# Mutating a minibinder against a Desulfoluna tRNA methyltransferase

The target is tRNA (guanine-N(7)-)-methyltransferase from Desulfoluna.

Target sequence: MAKKKLMRYEEIHNFPNVIYTEIVDAENRIVSRNWDEHAFEKAQDTVVEIGCGRGEYCIDLARRNPHKNYVGVDLKADRLYIGALKAKEEGLTNVMFVRIRVEYLIPFLGDQKLSEAWITFPDPYNRTVNGRKRLTAGTFLDVYRHIVEPGALLHLKTDDPTLYEFSLESLKENGAEILFHTNDLYSVTEELGDATAVQTTYEKRYIKEGRLIKYIRFCLN

Starting binder sequence: QEISLEEMEELFRRAKRRNRGKSPATLMAIFYAIMRRNGIDYSNEDDDDDDDEAWAFFSLALRLVFQ

In silico complex, binder last:
Amino acid sequence: MAKKKLMRYEEIHNFPNVIYTEIVDAENRIVSRNWDEHAFEKAQDTVVEIGCGRGEYCIDLARRNPHKNYVGVDLKADRLYIGALKAKEEGLTNVMFVRIRVEYLIPFLGDQKLSEAWITFPDPYNRTVNGRKRLTAGTFLDVYRHIVEPGALLHLKTDDPTLYEFSLESLKENGAEILFHTNDLYSVTEELGDATAVQTTYEKRYIKEGRLIKYIRFCLN
Amino acid sequence: QEISLEEMEELFRRAKRRNRGKSPATLMAIFYAIMRRNGIDYSNEDDDDDDDEAWAFFSLALRLVFQ
Repeated sequence: MAKKKLMRYEEIHNFPNVIYTEIVDAENRIVSRNWDEHAFEKAQDTVVEIGCGRGEYCIDLARRNPHKNYVGVDLKADRLYIGALKAKEEGLTNVMFVRIRVEYLIPFLGDQKLSEAWITFPDPYNRTVNGRKRLTAGTFLDVYRHIVEPGALLHLKTDDPTLYEFSLESLKENGAEILFHTNDLYSVTEELGDATAVQTTYEKRYIKEGRLIKYIRFCLN
Repeated sequence: QEISLEEMEELFRRAKRRNRGKSPATLMAIFYAIMRRNGIDYSNEDDDDDDDEAWAFFSLALRLVFQ
């Protein structure tokens, strides 16, 4: 089992829009860091993207919605650094990135609540034995329920039909309210805002390949 | 030297009793500190990690914090 190399304290300024959960200090000690909403220029509602990858979705959301703050969460640091660099190059001050496992968000966020959550093209974990690792499995829904504000909207976008059907069932089994869902997002006439207005390069490629983009909008209570 | 799930559950339950009234975030932080002290720290592991034992400890922690 390989552990990710931790960022040293003197190097964190190279990525000022990345929030590191653990760093190595000048004395070679591992120091944990918690959420710091003061990292954003403005105190405003904060929206999370779970599994942000290179951050294309949350960067476009941040660009479109300057009165909201966005945090992209992913485990793969190399992808996050690509997103952090792009957001910095564009001068965006309302998007930040966190390398963290979703399992650790409750203690990391502390009393901070999120106003909205996006789960975009997550790993479907299509083998049955890995179903609990799906980001819409009940244990993760419990995490989301705890970190979002009451009534917050949550969004799933996926091209995977197995994950889509699993997610509908998991939401029903875990007391979620499904507000809208479709097997084919871009065939519907309903006004869905950023769900249709924002597309990643991967999503555009899937559409060109003839894949259907599935969408679920829900809330947890 | 490997802590069992049953032994970890006892540590979590004891910690919860000592910390009555604390928020779920505080309790989870305490549980994760206990896990780390006992050699269970997957916070920075690769996303390809299939460690079922770590998952069992996380699931246990989550269940107990909301009981």

All structures and binding changes described here are computed predictions, not experimental observations.

## N44Q/E45D/L62F

The starting binder is the first reference. Its loop residue N44 makes a backbone hydrogen bond to target R99, E45 grazes target L75, R99 and R101, and L62 in helix 3 rests on target T139 and V143. What does N44Q/E45D/L62F do?

Prediction: The candidate is computed to be unfavorable. It has no reliable pose, and no single mutation can be blamed.

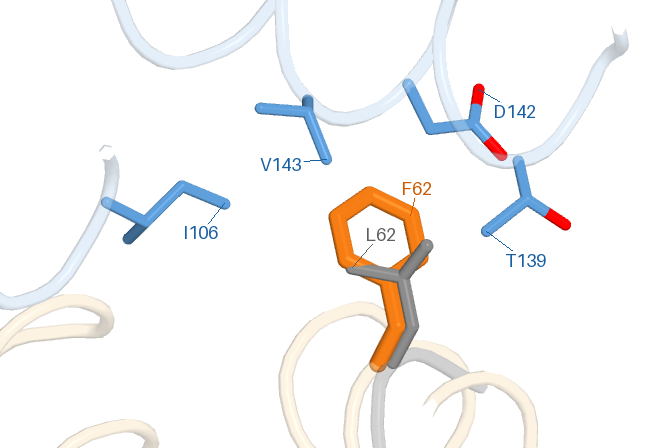
L62F near target I106, T139, D142 and V143, with the old side chain gray, the new one orange and target residues blue. Here and below, any dashes link polar atoms that lie close in one sampled model; a bond that most other predictions lack is treated as absent in the text.

## M28I/D41E

Binder M28, in helix 2, lies against target I106 and P107, while loop residue D41 has no lasting target contact. How does M28I/D41E fare?

Prediction: This pair is computed to be unfavorable and leaves the binder's placement uncertain. Branched isoleucine may fit less well than flexible methionine, though D41E could also contribute.

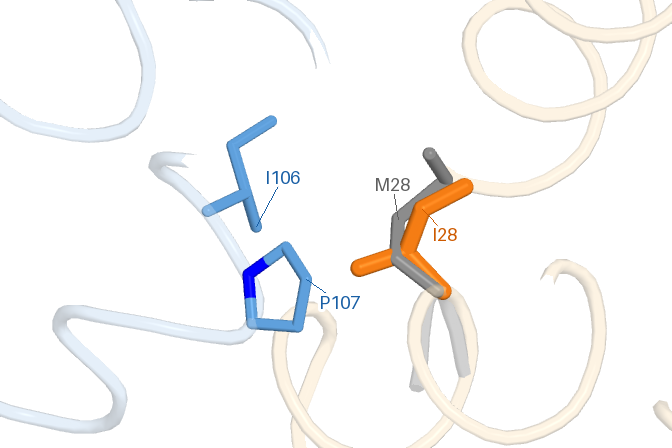
M28I beside target I106 and P107.

## Y42E

In the binder's loop, Y42 hydrogen-bonds through its backbone to target R101. What happens with Y42E?

Prediction: Glutamate is computed to be unfavorable, and no dependable pose emerges. It has the same backbone groups as tyrosine, so the lost ring or added charge probably matters.

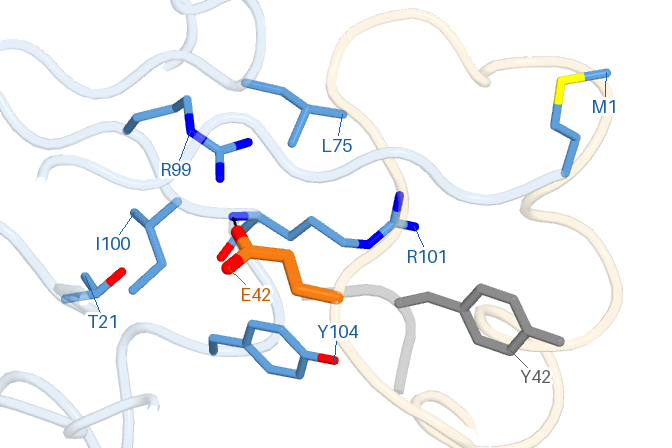
Y42E with target residues including R99, R101 and Y104.

## Y32F/E45Q

Binder Y32, in helix 2, hydrogen-bonds to the backbone of target E103 and sits against Y104 and P107. Binder E45 only skims the target. What comes of Y32F/E45Q?

Prediction: The combination is computed to be favorable and becomes the reference. F32 gives up the hydrogen bond but stays against target Y104 and P107, suggesting that the ring matters more than the hydroxyl. Q45 gains a backbone hydrogen bond to target R99, while binder L62 loses touch with target V143. Either mutation could supply the benefit.

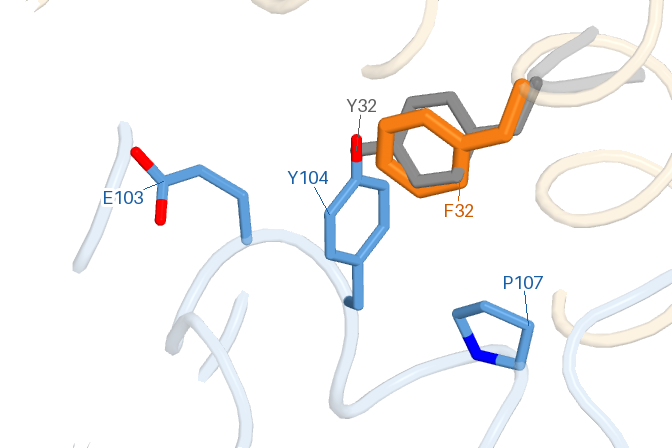
Y32F beside target E103, Y104 and P107.

## S59K

Binder S59, in helix 3, just brushes target T139. Does S59K make a difference?

Prediction: The mutation is computed to be roughly neutral, so the reference stands. Lysine also only brushes T139, which suggests a peripheral position.

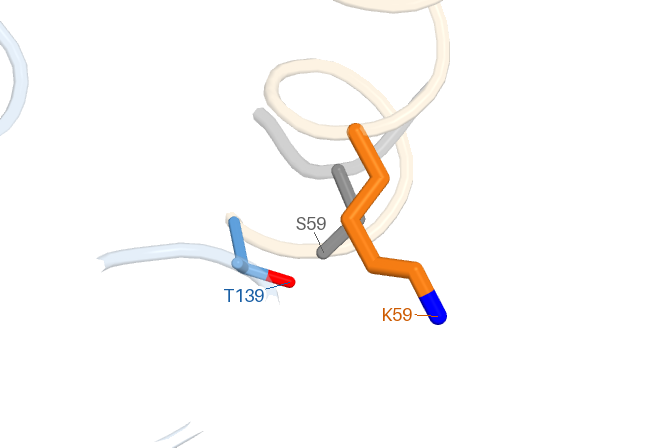
S59K near target T139.

## N44S

The backbone of binder N44 hydrogen-bonds to target R99. What is the effect of N44S alone?

Prediction: Serine is computed to leave binding about the same and is not kept. It makes no persistent target contact, while binder L62 regains target V143. The asparagine appears dispensable.

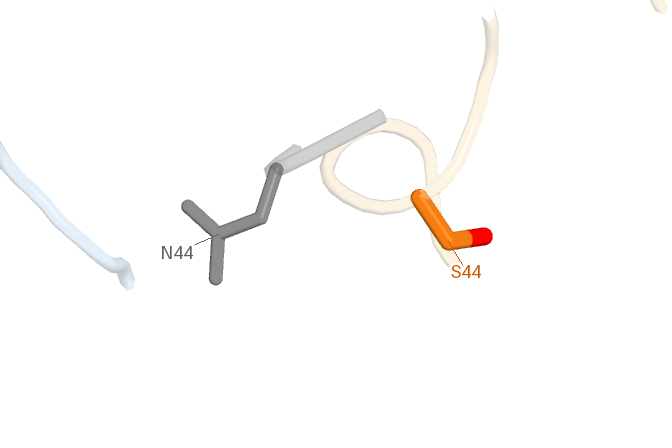
N44S, with the old binder overlaid on the new pose and no target residue close enough to draw.

## L62R

In the reference, binder L62 leans on target T139 and D142. How does L62R compare?

Prediction: Arginine is computed to be unfavorable, with no trustworthy pose. Despite the nearby aspartate, a long charged side chain may suit this partly nonpolar patch less well than leucine.

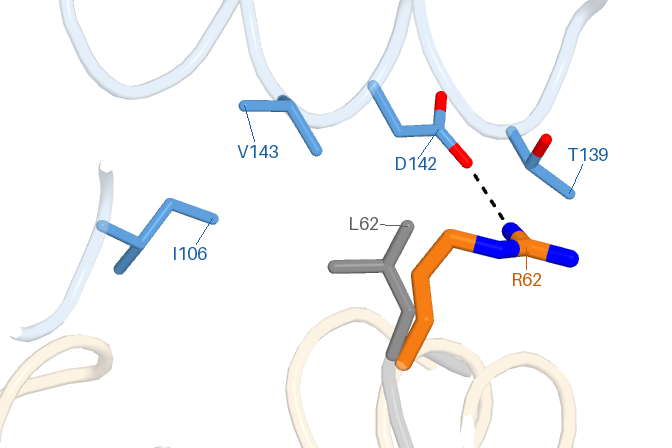
L62R near target I106, T139, D142 and V143.

## W55F

Binder W55, in helix 3, presses against target R132 and T139. What follows from W55F?

Prediction: The mutation is computed to be favorable, giving a new reference. F55 keeps both contacts and also meets target F140. The smaller ring probably settles more neatly between these residues.

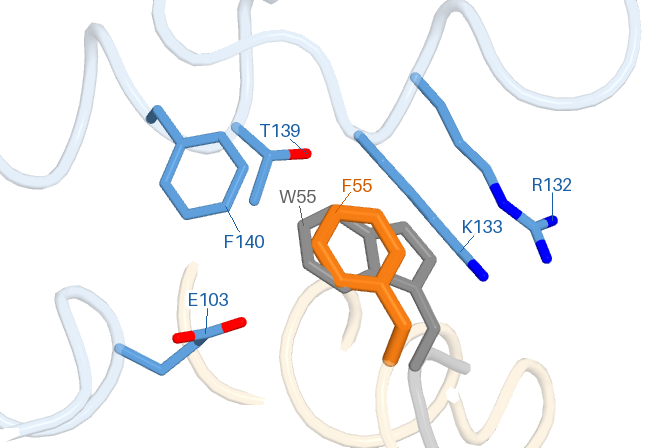
W55F among target E103, R132, K133, T139 and F140.

## F32T/R37E

Binder F32 now covers target E103, Y104 and P107, while R37, also in helix 2, has no stable target contact. What does F32T/R37E do?

Prediction: The candidate is computed to be unfavorable. T32 reaches only Y104, and E37 makes no regular contact. Binder R36 gains a salt bridge with target E22, and binder Y42 a hydrogen bond to target E103. Lost ring packing plausibly outweighs these gains, although the charge reversal is not tested separately.

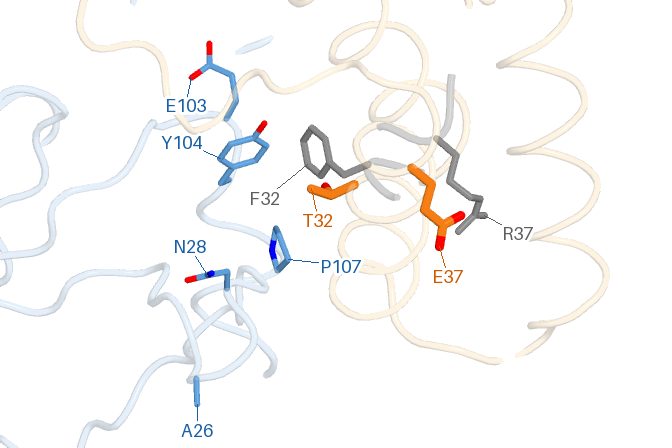
F32T/R37E with target A26, N28, E103, Y104 and P107.

## F58I

From helix 3, binder F58 contacts target E103, T139 and V143. What happens with F58I?

Prediction: Isoleucine is computed to be strongly unfavorable. The binder shifts, placing I58 against target R101, E103 and Y104. Some contacts form elsewhere, but binder F32 and Y42 leave target E103, and binder F55 leaves target T139. The broad ring at 58 seems to hold the surrounding interface in register.

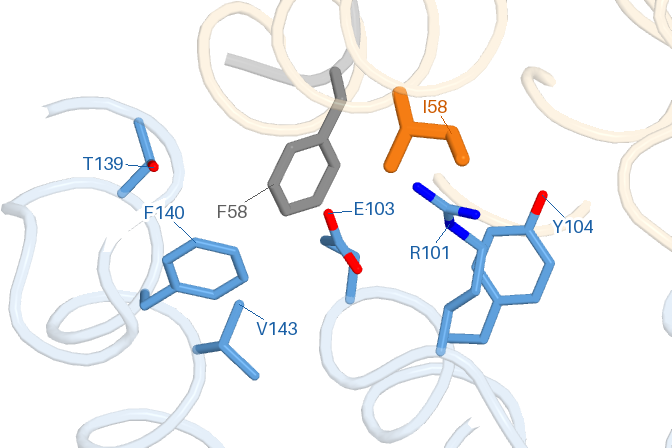
F58I with target R101, E103, Y104, T139, F140 and V143.

## F55L/L62R

Binder F55 sits against target R132, T139 and F140, and binder L62 against target T139 and V143. How does F55L/L62R fare?

Prediction: Together they are computed to be unfavorable. L55 keeps only R132, while R62 retains T139 and forms a salt bridge with target D142. The pose moves, and binder P24 separates from target H146, among other changes. The salt bridge apparently cannot replace the lost packing. Since L62R is also unfavorable alone, the share due to F55L is unclear.

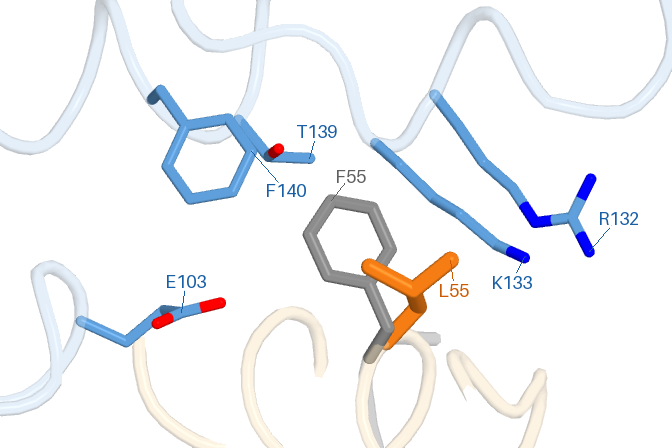
F55L among target E103, R132, K133, T139 and F140.

## S43G/N44P/D46S

In the binder's loop, S43 makes a backbone hydrogen bond to target Y104, N44 now only grazes target E22, I23 and R99, and D46 forms a salt bridge with target R99. What comes of S43G/N44P/D46S?

Prediction: The altered loop is computed to be favorable and is carried forward. G43 makes only glancing contact, but P44 rests on target Y104, and the backbones of P44 and target R101 hydrogen-bond. The S46 backbone also bonds to R101. Binder Y42 gains a hydrogen bond to target E103, and binder Q45 settles against target R99. Flexible glycine beside rigid proline may shape the loop for these contacts, though the credit belongs to the whole set.

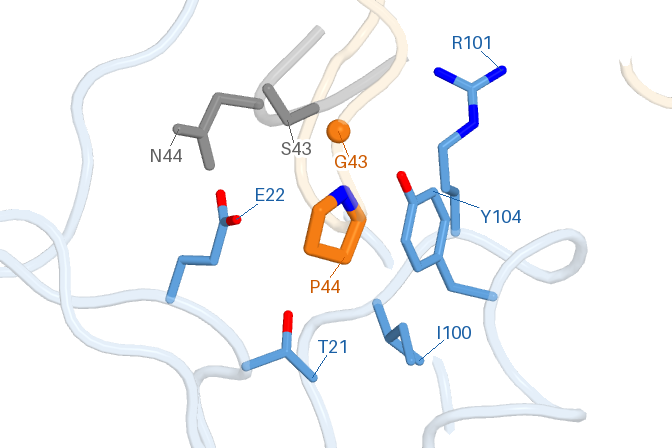
N44P and S43G near target T21, E22, I100, R101 and Y104, with the old binder overlaid on the new pose.

## D49W/F55E

Binder loop residue D49 hydrogen-bonds through its backbone to target K133, and binder F55 contacts target R132, T139 and F140. What is the effect of D49W/F55E?

Prediction: This pair is computed to be highly unfavorable. W49 lies on target R101 and E103, while E55 makes a salt bridge with R132 but loses T139 and F140. Binder F58 also loses target T139. Missing aromatic packing at 55 is a likely cause, although the bulky tryptophan may disturb the loop too.

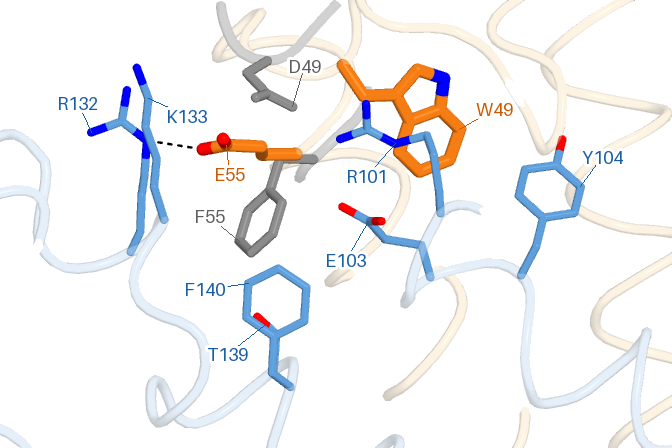
D49W/F55E with target residues including R101, E103, R132, T139 and F140.

## P44L/Q45N

Binder P44 pairs backbones with target R101 and touches Y104. Binder Q45 hydrogen-bonds to the backbone of target T21 and lies along R99. How does P44L/Q45N compare?

Prediction: The candidate is computed to be unfavorable. L44 meets target I23 and Y104, and its backbone bonds to R99 instead. The shorter N45 has no consistent contact, and binder S46 loses its bond to target R101. New salt bridges from binder D47 and D52 to target R99 and K133 apparently do not make up for the loop's lost hydrogen bonds.

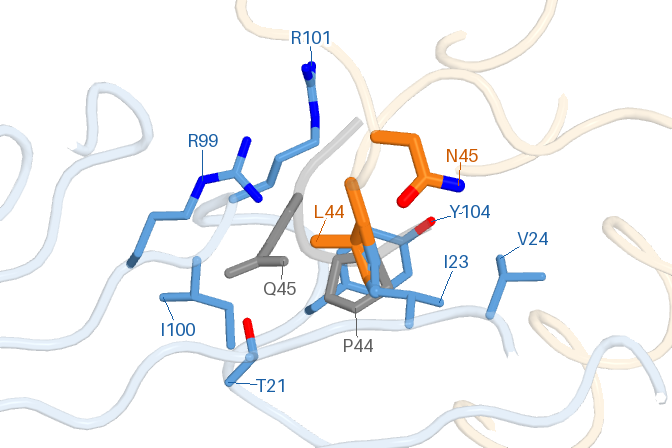
P44L/Q45N with target residues including T21, I23, R99, R101 and Y104.

## P44R/S46M

Binder P44 and S46 both make backbone hydrogen bonds to target R101, and P44 also touches target Y104. What does P44R/S46M do?

Prediction: The change is computed to be unfavorable by a wide margin. R44 merely skims target I23, and M46 skims target Y9, L75 and R99. Binder Q45 comes away from target R99, and binder D50 loses its salt bridge with target K133. Two long side chains, one positive near the target's arginines, may keep the loop from seating.

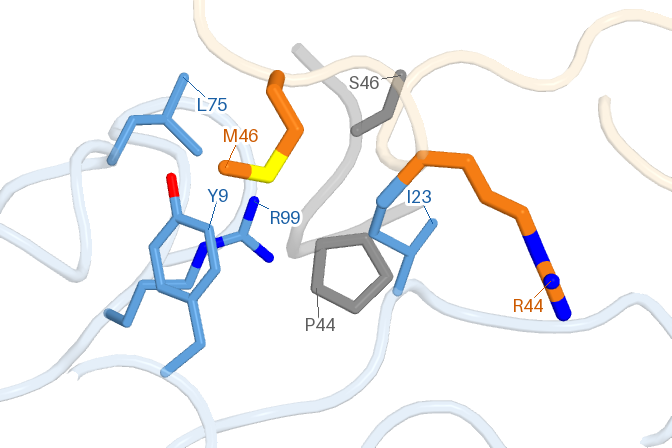
P44R/S46M near target Y9, I23, L75 and R99, with the old binder overlaid on the new pose.

## A25Y

Binder A25, in helix 2, nestles against target I106 and G110. What happens with A25Y?

Prediction: Tyrosine is computed to be unfavorable. It keeps both contacts and adds packing and a hydrogen bond with target D111, so the contacts do not explain the result. Its bulk may crowd a spot suited to alanine.

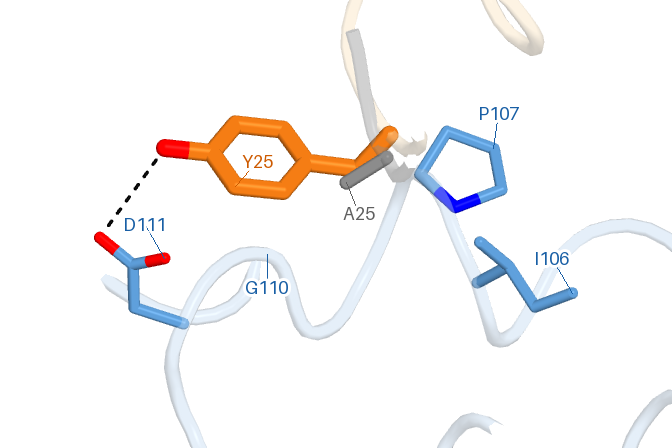
A25Y beside target I106, P107, G110 and D111.

## D51N/D52E

Binder loop residue D51 has no sustained target contact, while D52, in helix 3, forms a salt bridge with target R132. How does D51N/D52E fare?

Prediction: The pair is computed to be favorable and becomes the reference. E52 keeps the salt bridge, N51 lightly touches R132, and binder D49 gains a backbone hydrogen bond to the same arginine. Glutamate's longer reach or reduced repulsion within this acidic stretch could help, but the two effects are not separated.

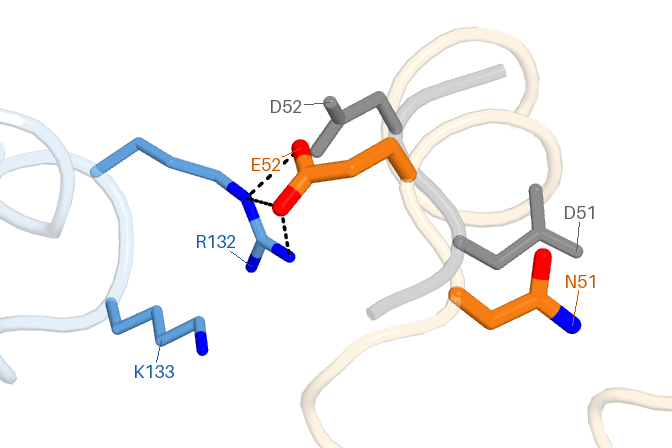
D52E and D51N near target R132 and K133.

## The final design

The best design carries Y32F/S43G/N44P/E45Q/D46S/D51N/D52E/W55F. It is computed to be far more favorable than the start, with a confidently predicted interface.

Final binder sequence: QEISLEEMEELFRRAKRRNRGKSPATLMAIFFAIMRRNGIDYGPQSDDDDNEEAFAFFSLALRLVFQ

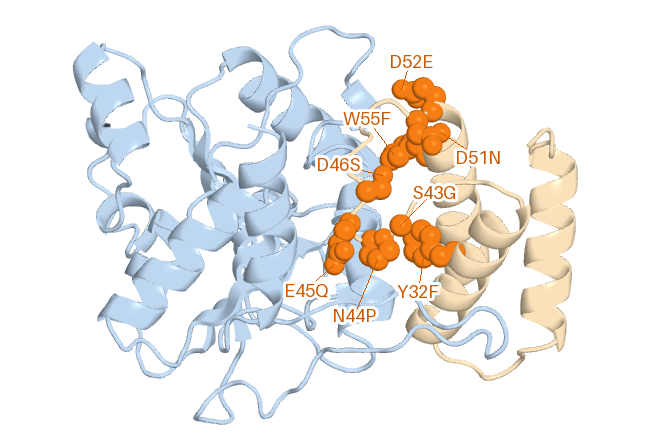
The whole final complex, with the target pale blue, the binder pale orange and side chains that differ from the start as orange spheres.

## What this target wants from a binder

The predictions favor nonpolar packing from two binder helices. In helix 2, a small A25 and flexible M28 meet the target around I106, and a ring at 32 covers target E103, Y104 and P107. In helix 3, phenylalanines at 55 and 58 and leucine at 62 gather around target T139, with F55 also reaching R132 and F140. Binder P24 and F66 touch target H146, but neither is varied.

In the loop, the predictions favor tyrosine at 42 and the combination of G43, P44, Q45 and S46, which lays backbone hydrogen bonds along target R99 and R101. Acidic binder residues 49, 50 and 52 pair with target R101, K133 and R132, respectively.

They disfavor replacing the rings at 42 or 58, tyrosine at 25 and arginine at 62. Combinations that remove the rings at 32 or 55, or put long side chains at 44 and 46, also fare poorly. Here, a new salt bridge or hydrogen bond is not expected to compensate for lost packing.